Scientist: The target is a NUDIX hydrolase from Streptomycetaceae: MGQDQQPALTSPERESTVSTEEDTTPEIIRLTADVVCARDGAVLLIERGWPPHKGRLALPGGHVDPGETSRTAAARELLEETGVHVDPDDLTLIGIYDTPDRDPRGRYVTAAYLVSVPADTTAQAQDDAAAICWKPLHDTGHLAFDHSEIVAAAQGRHNAPF

The starting nanobody, numbered sequentially along its chain, is: EVQLVESGGGLVQPGGSLRLSCVGSGRGFNTAPLGWYRQAPGQEPEFLARIFEDGGTTYADSVKGRFTISRDLAKSTVYLQMDYLKPEDTAVYYCNADLSGTVRDAWGQGTQVTVSS

Co-folded model of the target and the binder:
């Protein structure tokens, strides 16, 4: 059973064992959106309940749906995951985060947004009993994925008007 | 409310093969990225493979070339073909549906795979 599984197949599916040489096929990149939702100098974070990074805090966010902009997806995911409603037009783009191995589950690029919400804003986990908390922007600990970099960028880019 | 049920685990000798199945139901199963994870006793869970709606796949380095993820949309089923099995592949294997990037995943109850002579 060992290396006899080396494909000798000529069909495209059967010969999908990929040469490790110069694959020129364009890489499929999937887009997500994440939100730094700031309230009175704190950021809204969600504890991940499952791998990867189980137990670490992460920004609200998720996949950009077909036909959706990343800005709209950011607002939608914030609402769906935390109950916090924002107008997408109030979101400010922080940047695009595209390090190839930032998510071990696949090639993901995220558009990161910043929004400020009123001091009396409340948030509540939606499904899965994930813990939600507000952490000071400068003291979030080591977040999941590259989210610490995103929060740091939000803090540095908005320290005057924010 | 996606529900996932794994099957096909069992005892297999080193070098053997096994095919796991995961039957899904509920809104979002057919459009969500689907994946397989495993956890050995006393170890952290490990990502193994993911298949996307468009058929694209990603594998962890530890299983690349030995494991193959695939799906059958008509049967609402995702598969993990495992070849050249080793004792270190012994674990509970879990099926996953990624309904949202941060907190909304669905998980099965797991199926035991034991690789032993």
């Amino acid at each position: 059973m060992g290396q006899d599984q080396q494909p000798a197949l000529t069909s495209p599916e059967r010969e999908s064992t990929v040469s490790t040489e110069e694959d020129t096929t364009p890489e499929i990149i999937r887009l997500t959106a994440d939100v730094v939702c700031a309230r009175d100098g704190a950021v809204l974070l969600i504890e991940r309940g499952w791998p990867p990074h189980k137990g670490r805090l992460a920004l609200p966010g998720g996949h950009v749906d077909p036909g959706e902009t990343s800005r709209t997806a950011a607002a939608r995911e914030l609402l769906e995951e935390t109950g916090v409603h924002v107008d997408p037009d109030d979101l400010t783009l922080i940047g695009i985060y595209d390090t190839p191995d930032r998510d071990p589950r696949g090639r993901y690029v995220t558009a990161a947004y910043l929004v400020s919400v009123p001091a009396d804003t409340t948030a509540q986990a939606q499904d899965d009993a994930a813990a939600i908390c507000w952490k000071p922007l400068h003291d979030t600990g080591h977040l999941a994925f590259d989210h610490s970099e995103i929060v740091a960028a939000a803090q540095g880019r908005h320290n005057a008007p924010f | 409310e996606v529900q996932l049920v794994e099957s096909g685990g069992g005892l297999v000798q080193p070098g053997g093969s096994l095919r796991l199945s995961c039957v899904g139901s509920g809104r979002g199963f057919n459009t969500a990225p689907l994946g397989w994870y495993r956890q050995a006793p006393g170890q952290e869970p490990e990502f193994l493979a993911r298949i996307f709606e468009d058929g694209g796949t990603t594998y962890a380095d530890s299983v690349k070339g030995r494991f193959t993820i695939s799906r059958d949309l008509a049967k609402s089923t995702v598969y993990l073909q495992m070849d050249y099995l080793k004792p270190e592949d012994t674990a509970v294997y879990y099926c996953n549906a990624d309904l949202s990037g941060t907190v909304r995943d669905a998980w099965g109850q797991g199926t035991q795979v034991t690789v032993s002579s």

Colleague: All structures and outcomes here are computed, not measured.

Scientist: Say what the binder edit Thr102Ser does to the predicted interaction.

Colleague: It loosens it in the model. Thr102, in CDR3, rests against target Ile46 and hydrogen-bonds with target Arg48 and the backbone of Leu59 and Gly61. With serine, the binder shifts and this position keeps only glancing contacts, so threonine's methyl group probably helps seat the loop. The starting design remains the parent.

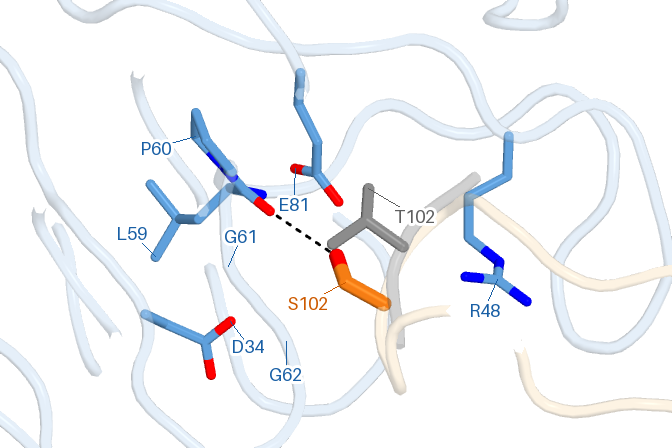
Thr102Ser, with the old side chain gray, the new one orange, and target residues including Arg48, Leu59 and Gly61 blue. Dashes in these pictures mark polar contacts in a single prediction; only those that persist from model to model count as bonds in the text.

Scientist: Would Pro33Ile/Thr102Ser/Asp105Glu strengthen the modelled grip?

Colleague: No, it weakens the predicted grip greatly, and no reliable complex emerges. In the parent, CDR1's Pro33 only grazes target His63 and Tyr108, and CDR3's Asp105 has no consistent partner. Thr102Ser is already unfavorable alone, but the shares of the other edits are unknown.

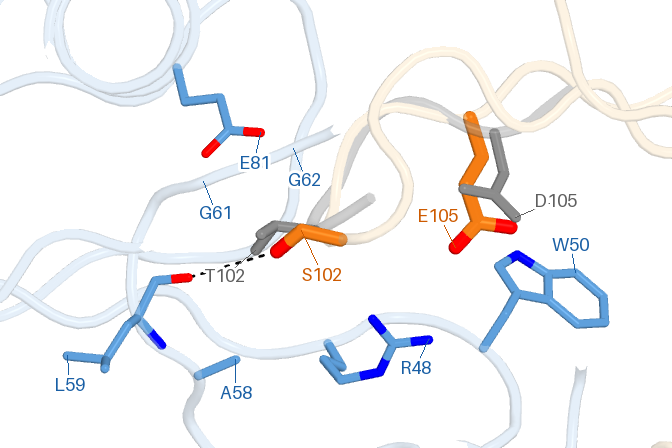
Thr102Ser/Asp105Glu with target Arg48, Trp50 and Glu81.

Scientist: Does the Arg104Asn variant show enhanced predicted affinity over the parent?

Colleague: No, predicted affinity is diminished. Arg104 in CDR3 forms a salt bridge with target Glu80, though it lies near the like-charged target Arg76. Asparagine merely brushes target Glu81 and Asp127 as the binder moves. Here the lost bridge seems to outweigh any relief from repulsion.

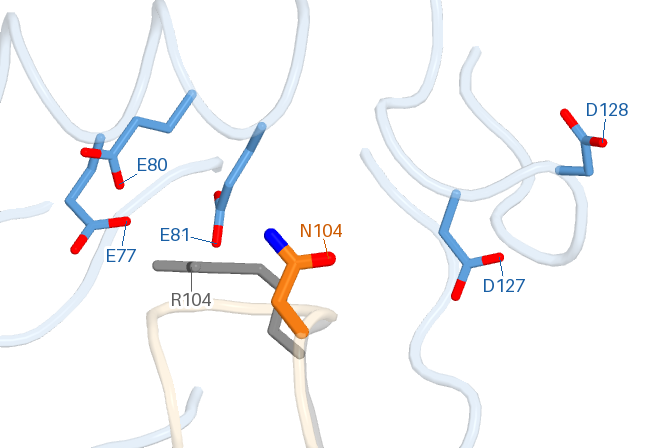
Arg104Asn with target Glu80, Glu81 and Asp127.

Scientist: Is Thr57Ala/Thr102Val/Arg104Asn expected to increase affinity?

Colleague: Yes, an increase is expected, and this becomes the parent. Valine replaces the hydroxyl of binder Thr102 with a methyl. In a shifted pose, it trades threonine's hydrogen bonds for packing against target Ile46, Arg48, Ala58 and Glu81, and its backbone bonds to that glutamate. Binder Val103 leaves target Ile46, while binder Ala57 and Asn104 make no lasting contact. Better nonpolar packing at 102 is a plausible cause, though that edit is not isolated.

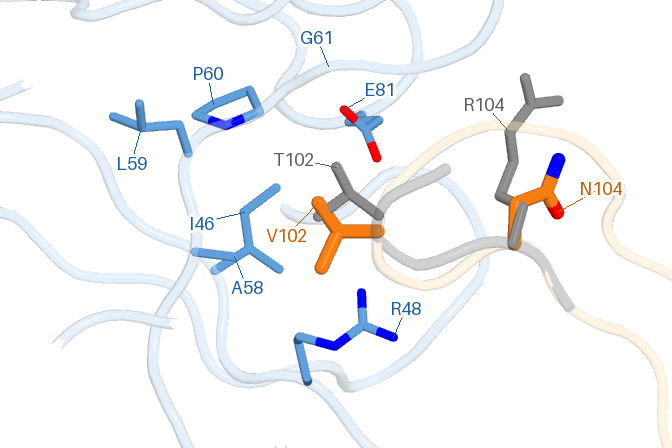
Thr102Val/Arg104Asn with target Ile46, Arg48, Ala58 and Glu81.

Scientist: Say what Gly28Ser/Val103Asn does to the interaction.

Colleague: It is predicted to tighten it greatly, and both edits carry forward. Binder Val103 leans only on target Ala130, whereas asparagine lies against target Arg48 and hydrogen-bonds to the backbone of target Glu47 and Gly49. An amide can both donate and accept hydrogen bonds, which suits exposed backbone. Position 28 in CDR1 has no steady contact either way, so Asn103 is the likelier contributor, without proof.

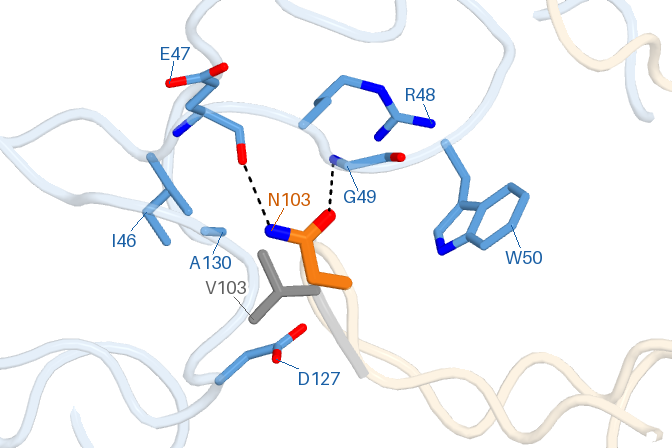
Val103Asn with target Glu47, Arg48, Gly49 and Ala130.

Scientist: Would Phe52Tyr/Ser100Gly/Asn103Ile strengthen the modelled grip?

Colleague: No, predicted binding is far weaker, with no dependable placement. Glycine lacks the hydroxyl that binder Ser100 offers target His63 and Glu77, and isoleucine cannot reproduce the amide bonds of binder Asn103. Tyrosine adds a hydroxyl where CDR2's Phe52 meets target Arg30 and Tyr108. Any of these could contribute.

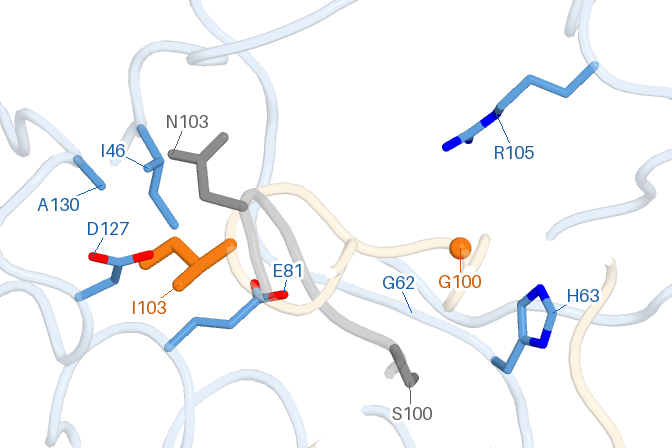
Ser100Gly/Asn103Ile with target Ile46, His63 and Glu81.

Scientist: Does Arg50Leu/Gly101Gln show enhanced computed affinity over the parent?

Colleague: No, computed affinity is sharply diminished. Leucine in CDR2 touches target Tyr108 but loses arginine's hydrogen bond to it. Where binder Gly101 only skims the surface, glutamine bonds with target Asp34 and Gly61. However, the binder shifts and its Ser100 loses target His63, so the new bonds may come at the expense of better ones.

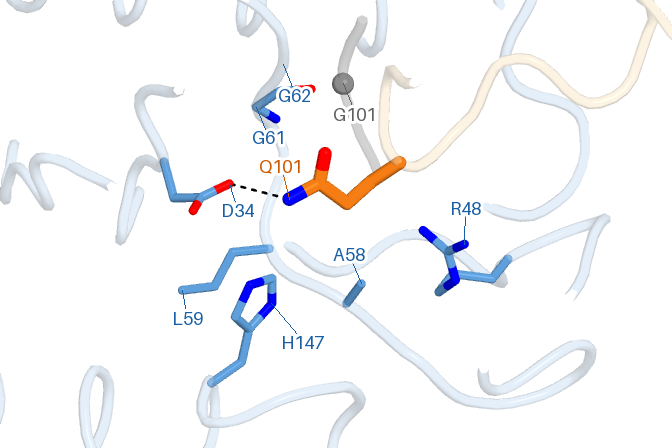
Gly101Gln with target Asp34, Ala58 and Gly61, the old binder overlaid on the new pose.

Scientist: Is Thr58Asn/Val102Gly expected to increase affinity?

Colleague: No, a large decrease is expected. CDR2's Thr58 lies against target Arg105 and Gly106, while asparagine hardly reaches that loop. Binder Gly102 makes backbone hydrogen bonds but gives up valine's packing against target Ile46, Arg48 and Glu81. The rearranged binder gains a salt bridge from its Glu53 to target Arg30, apparently too little to compensate.

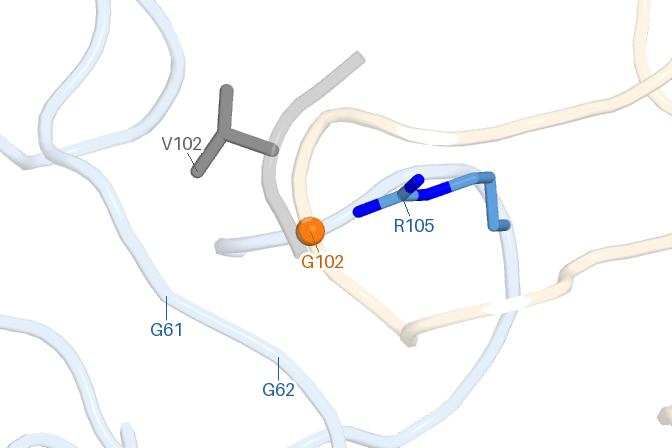
Val102Gly with target Gly61, Gly62 and Arg105, the old binder overlaid on the new pose.

Scientist: Say what Arg50Ala does to the interaction.

Colleague: It loosens the predicted interaction. Binder Arg50 lies against target Arg105 and hydrogen-bonds to target Tyr108, while alanine keeps only a faint touch on that arginine. Neighboring positive charges look unfavorable, but the packing and hydrogen bond appear to be worth more than the repulsion costs.

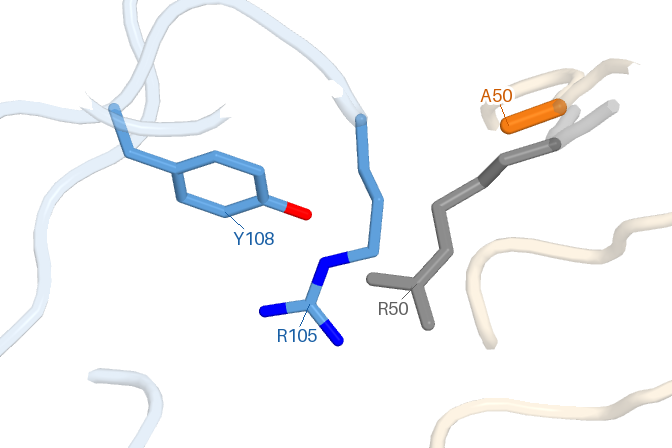
Arg50Ala with target Arg105 and Tyr108.

Scientist: Would Gly56Asn/Gly101His/Val102Ile strengthen the modelled grip?

Colleague: No, the modelled grip is much weaker, and the binder finds no convincing position. Every edit adds bulk: at 56 near target Arg30, at 101 beside target Gly61 and Gly62, and at 102 against target Ile46. Crowding around CDR3 is possible, but there are no reliable new contacts to confirm it.

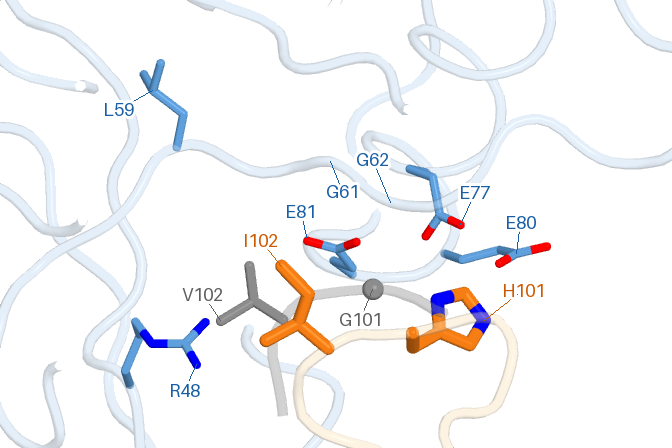
Gly101His/Val102Ile overlaid on the parent's pose, with target Arg48, Gly61, Gly62 and Glu81.

Scientist: Does Thr58Ser/Ser100Tyr show enhanced predicted affinity?

Colleague: No, predicted affinity is greatly diminished. Binder Ser58 exchanges threonine's packing for a hydrogen bond to the backbone of target Arg105. Binder Tyr100 still touches target His63 but loses serine's hydrogen bonds to that residue's backbone and to target Glu77. Its hydroxyl probably sits too far out to replace them.

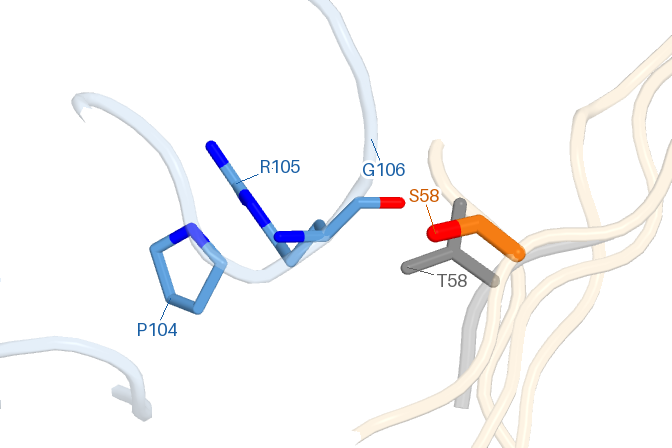
Thr58Ser with target Pro104, Arg105 and Gly106.

Scientist: Is Thr58Asn/Val102Thr/Asn103Val expected to increase affinity?

Colleague: No, a steep decrease is expected. Binder positions 102 and 103 revert to their starting residues: threonine again bonds with target Arg48 and Gly61, while valine rests on target Ile46 and Glu81 without asparagine's hydrogen bonds. Binder Asn58 only grazes the target's Arg105 loop. The pose also moves, breaking the salt bridge between binder Asp54 and target Arg30, so several losses may add up.

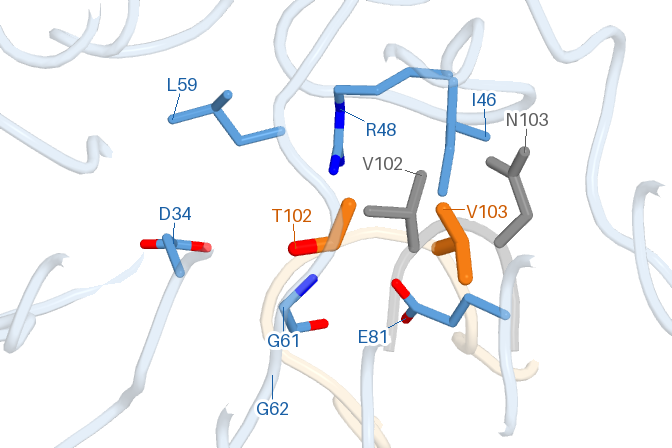
Val102Thr/Asn103Val with target Ile46, Arg48, Gly61 and Glu81.

Scientist: Say what Asp54Ser/Asp98Asn/Asn103Lys does to the interaction.

Colleague: It loosens the predicted interaction severely, leaving no trustworthy pose. Serine removes the charge that pairs with target Arg30, and asparagine neutralizes the CDR3 residue beside target His63. Lysine puts a positive charge where binder Asn103 meets target Arg48. Poorer charge matching is one possible explanation.

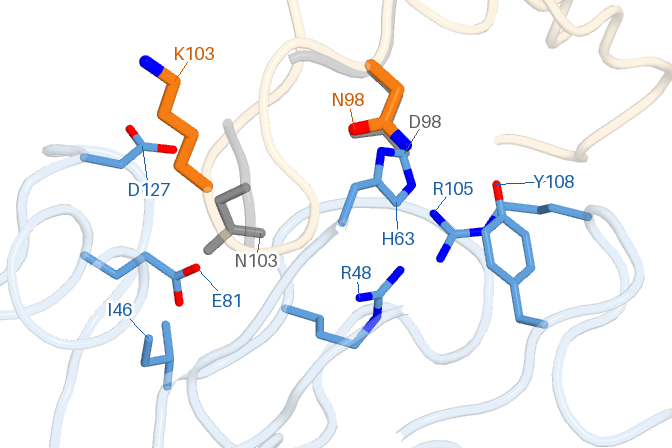
Asp98Asn/Asn103Lys overlaid on the parent's pose, with target Arg48, His63 and Arg105.

Scientist: Would Pro33Tyr/Arg50Val strengthen the modelled grip?

Colleague: No, it weakens the predicted grip. Binder Tyr33 contacts target His63, as proline already does. Binder Val50 scarcely reaches target Arg105 and loses the bond to target Tyr108, echoing the alanine variant. In the shifted pose, binder Asp98 gains a salt bridge to target Arg105, but binder Phe52 and Thr58 lose some packing.

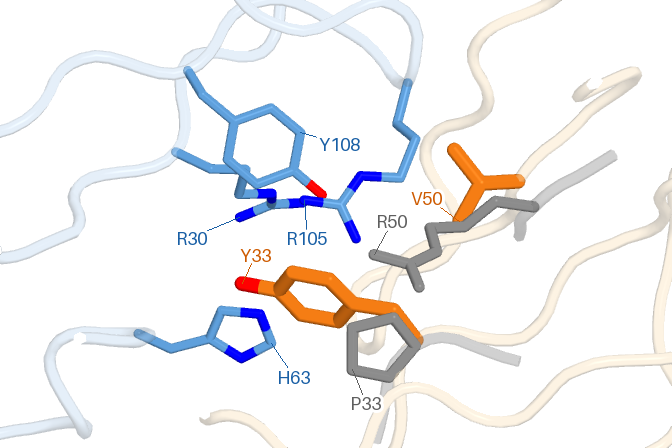
Pro33Tyr/Arg50Val with target His63, Arg105 and Tyr108.

Scientist: Does Pro33Leu/Arg50Lys/Gly101Arg show enhanced computed affinity?

Colleague: No, computed affinity is far lower, and no clear binding mode appears. Leucine replaces a rigid ring against target His63, and lysine keeps the charge at 50 without arginine's flat, hydrogen-bonding tip. Arginine at 101 might attract target Glu77 and Glu81, yet may not fit where glycine does. The effects cannot be separated.

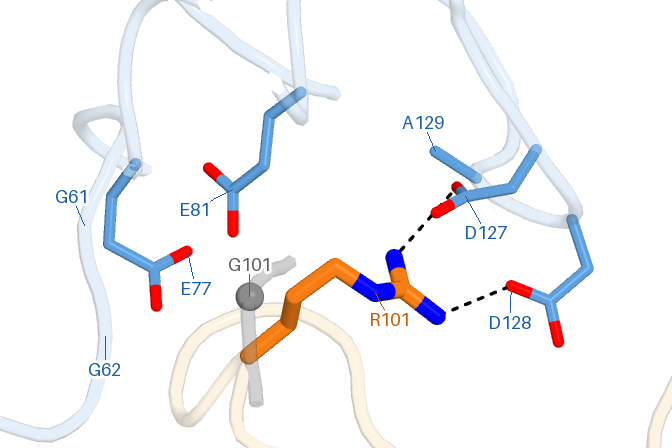
Gly101Arg with target Gly61, Glu77, Glu81 and Asp127.

Scientist: Is Glu53Lys expected to increase affinity?

Colleague: Yes, an increase is expected, and this variant becomes the parent. Neither glutamate nor lysine at this CDR2 position keeps a steady hold on the target, so the contacts do not explain why the charge reversal helps.

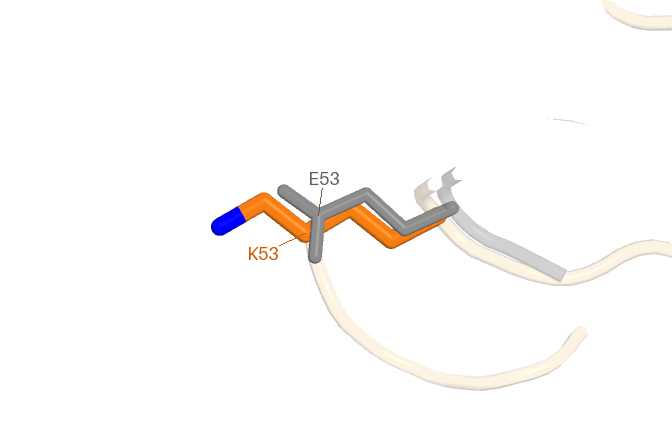
Glu53Lys, with no target residue near enough to draw.

Scientist: Say what Ser100Thr/Asn103Asp does to the interaction.

Colleague: It is predicted to loosen it drastically, with no credible complex. Threonine adds a methyl where binder Ser100 fits against target His63. Aspartate keeps the shape of binder Asn103, but its side chain cannot donate a hydrogen bond to the target's backbone. Either seemingly conservative edit could be responsible.

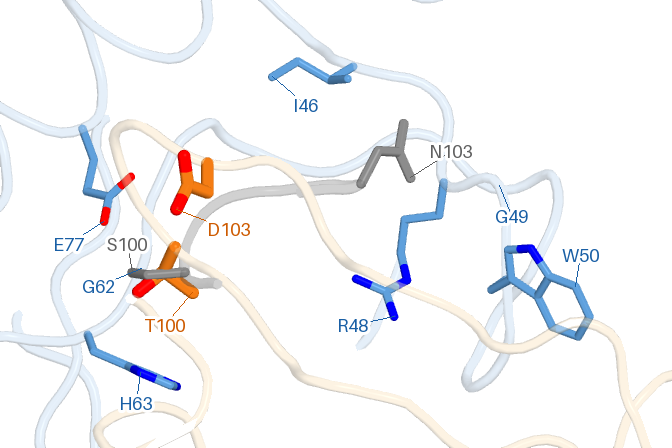
Ser100Thr/Asn103Asp overlaid on the parent's pose, with target Arg48, Gly49, His63 and Glu77.

Scientist: Would Phe52Asp/Asp54Thr/Asp98Val strengthen the modelled grip?

Colleague: No, predicted binding is far weaker and the placement is uncertain. The edits remove the ring lying against target Arg30, Gly106 and Tyr108, the salt bridge to target Arg30, and a hydrogen bond to target His63. Together, those losses probably leave too little anchoring.

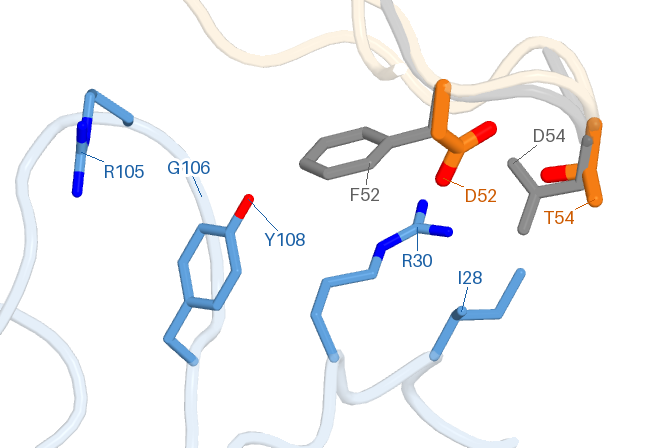
Phe52Asp/Asp54Thr overlaid on the parent's pose, with target Arg30, Gly106 and Tyr108.

Scientist: Which design comes out best overall?

Colleague: The one carrying Gly28Ser/Glu53Lys/Thr57Ala/Thr102Val/Val103Asn/Arg104Asn. It is predicted to bind far better than the start, with a confidently modelled interface. Its sequence is: EVQLVESGGGLVQPGGSLRLSCVGSGRSFNTAPLGWYRQAPGQEPEFLARIFKDGGATYADSVKGRFTISRDLAKSTVYLQMDYLKPEDTAVYYCNADLSGVNNDAWGQGTQVTVSS

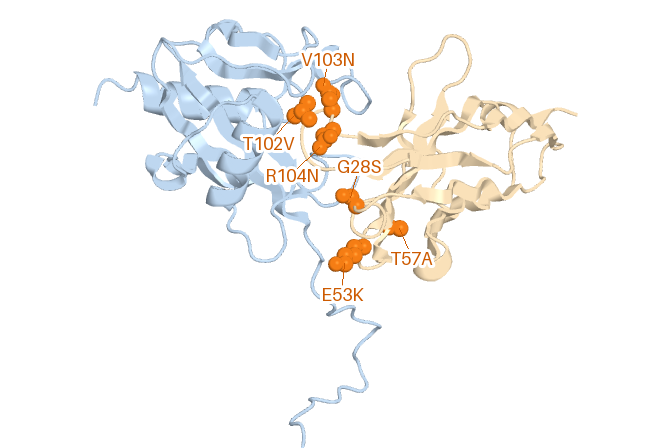
The final complex, with the target pale blue, the binder pale orange, and side chains that differ from the start as orange spheres.

Scientist: What does this target want from a binder?

Colleague: In CDR3, the predictions favor compact, closely fitted residues: Asp98 at target His63, a small hydroxyl at 100 for target His63 and Glu77, and glycine at 101. They favor a branched nonpolar valine at 102 against target Ile46 and Glu81, and a neutral amide at 103 for the backbone of target Glu47 and Gly49.

In CDR2, they favor arginine at 50 reaching target Arg105 and Tyr108, phenylalanine at 52 and an acid at 54 for target Arg30, and threonine at 58 against the target's Arg105 loop. Lysine at 53 helps for unexplained reasons. The binder's unedited framework residues Tyr37, Pro45 and Trp107 cover the patch around target Trp50 and Pro51, while its Phe47 meets target Arg105.

The predictions disfavor shortening binder Arg50, trimming position 102, enlarging Gly101, and replacing Ser100 or Asn103. Most of these preferences come from combined edits, so they describe a favored set of residues more firmly than any single position.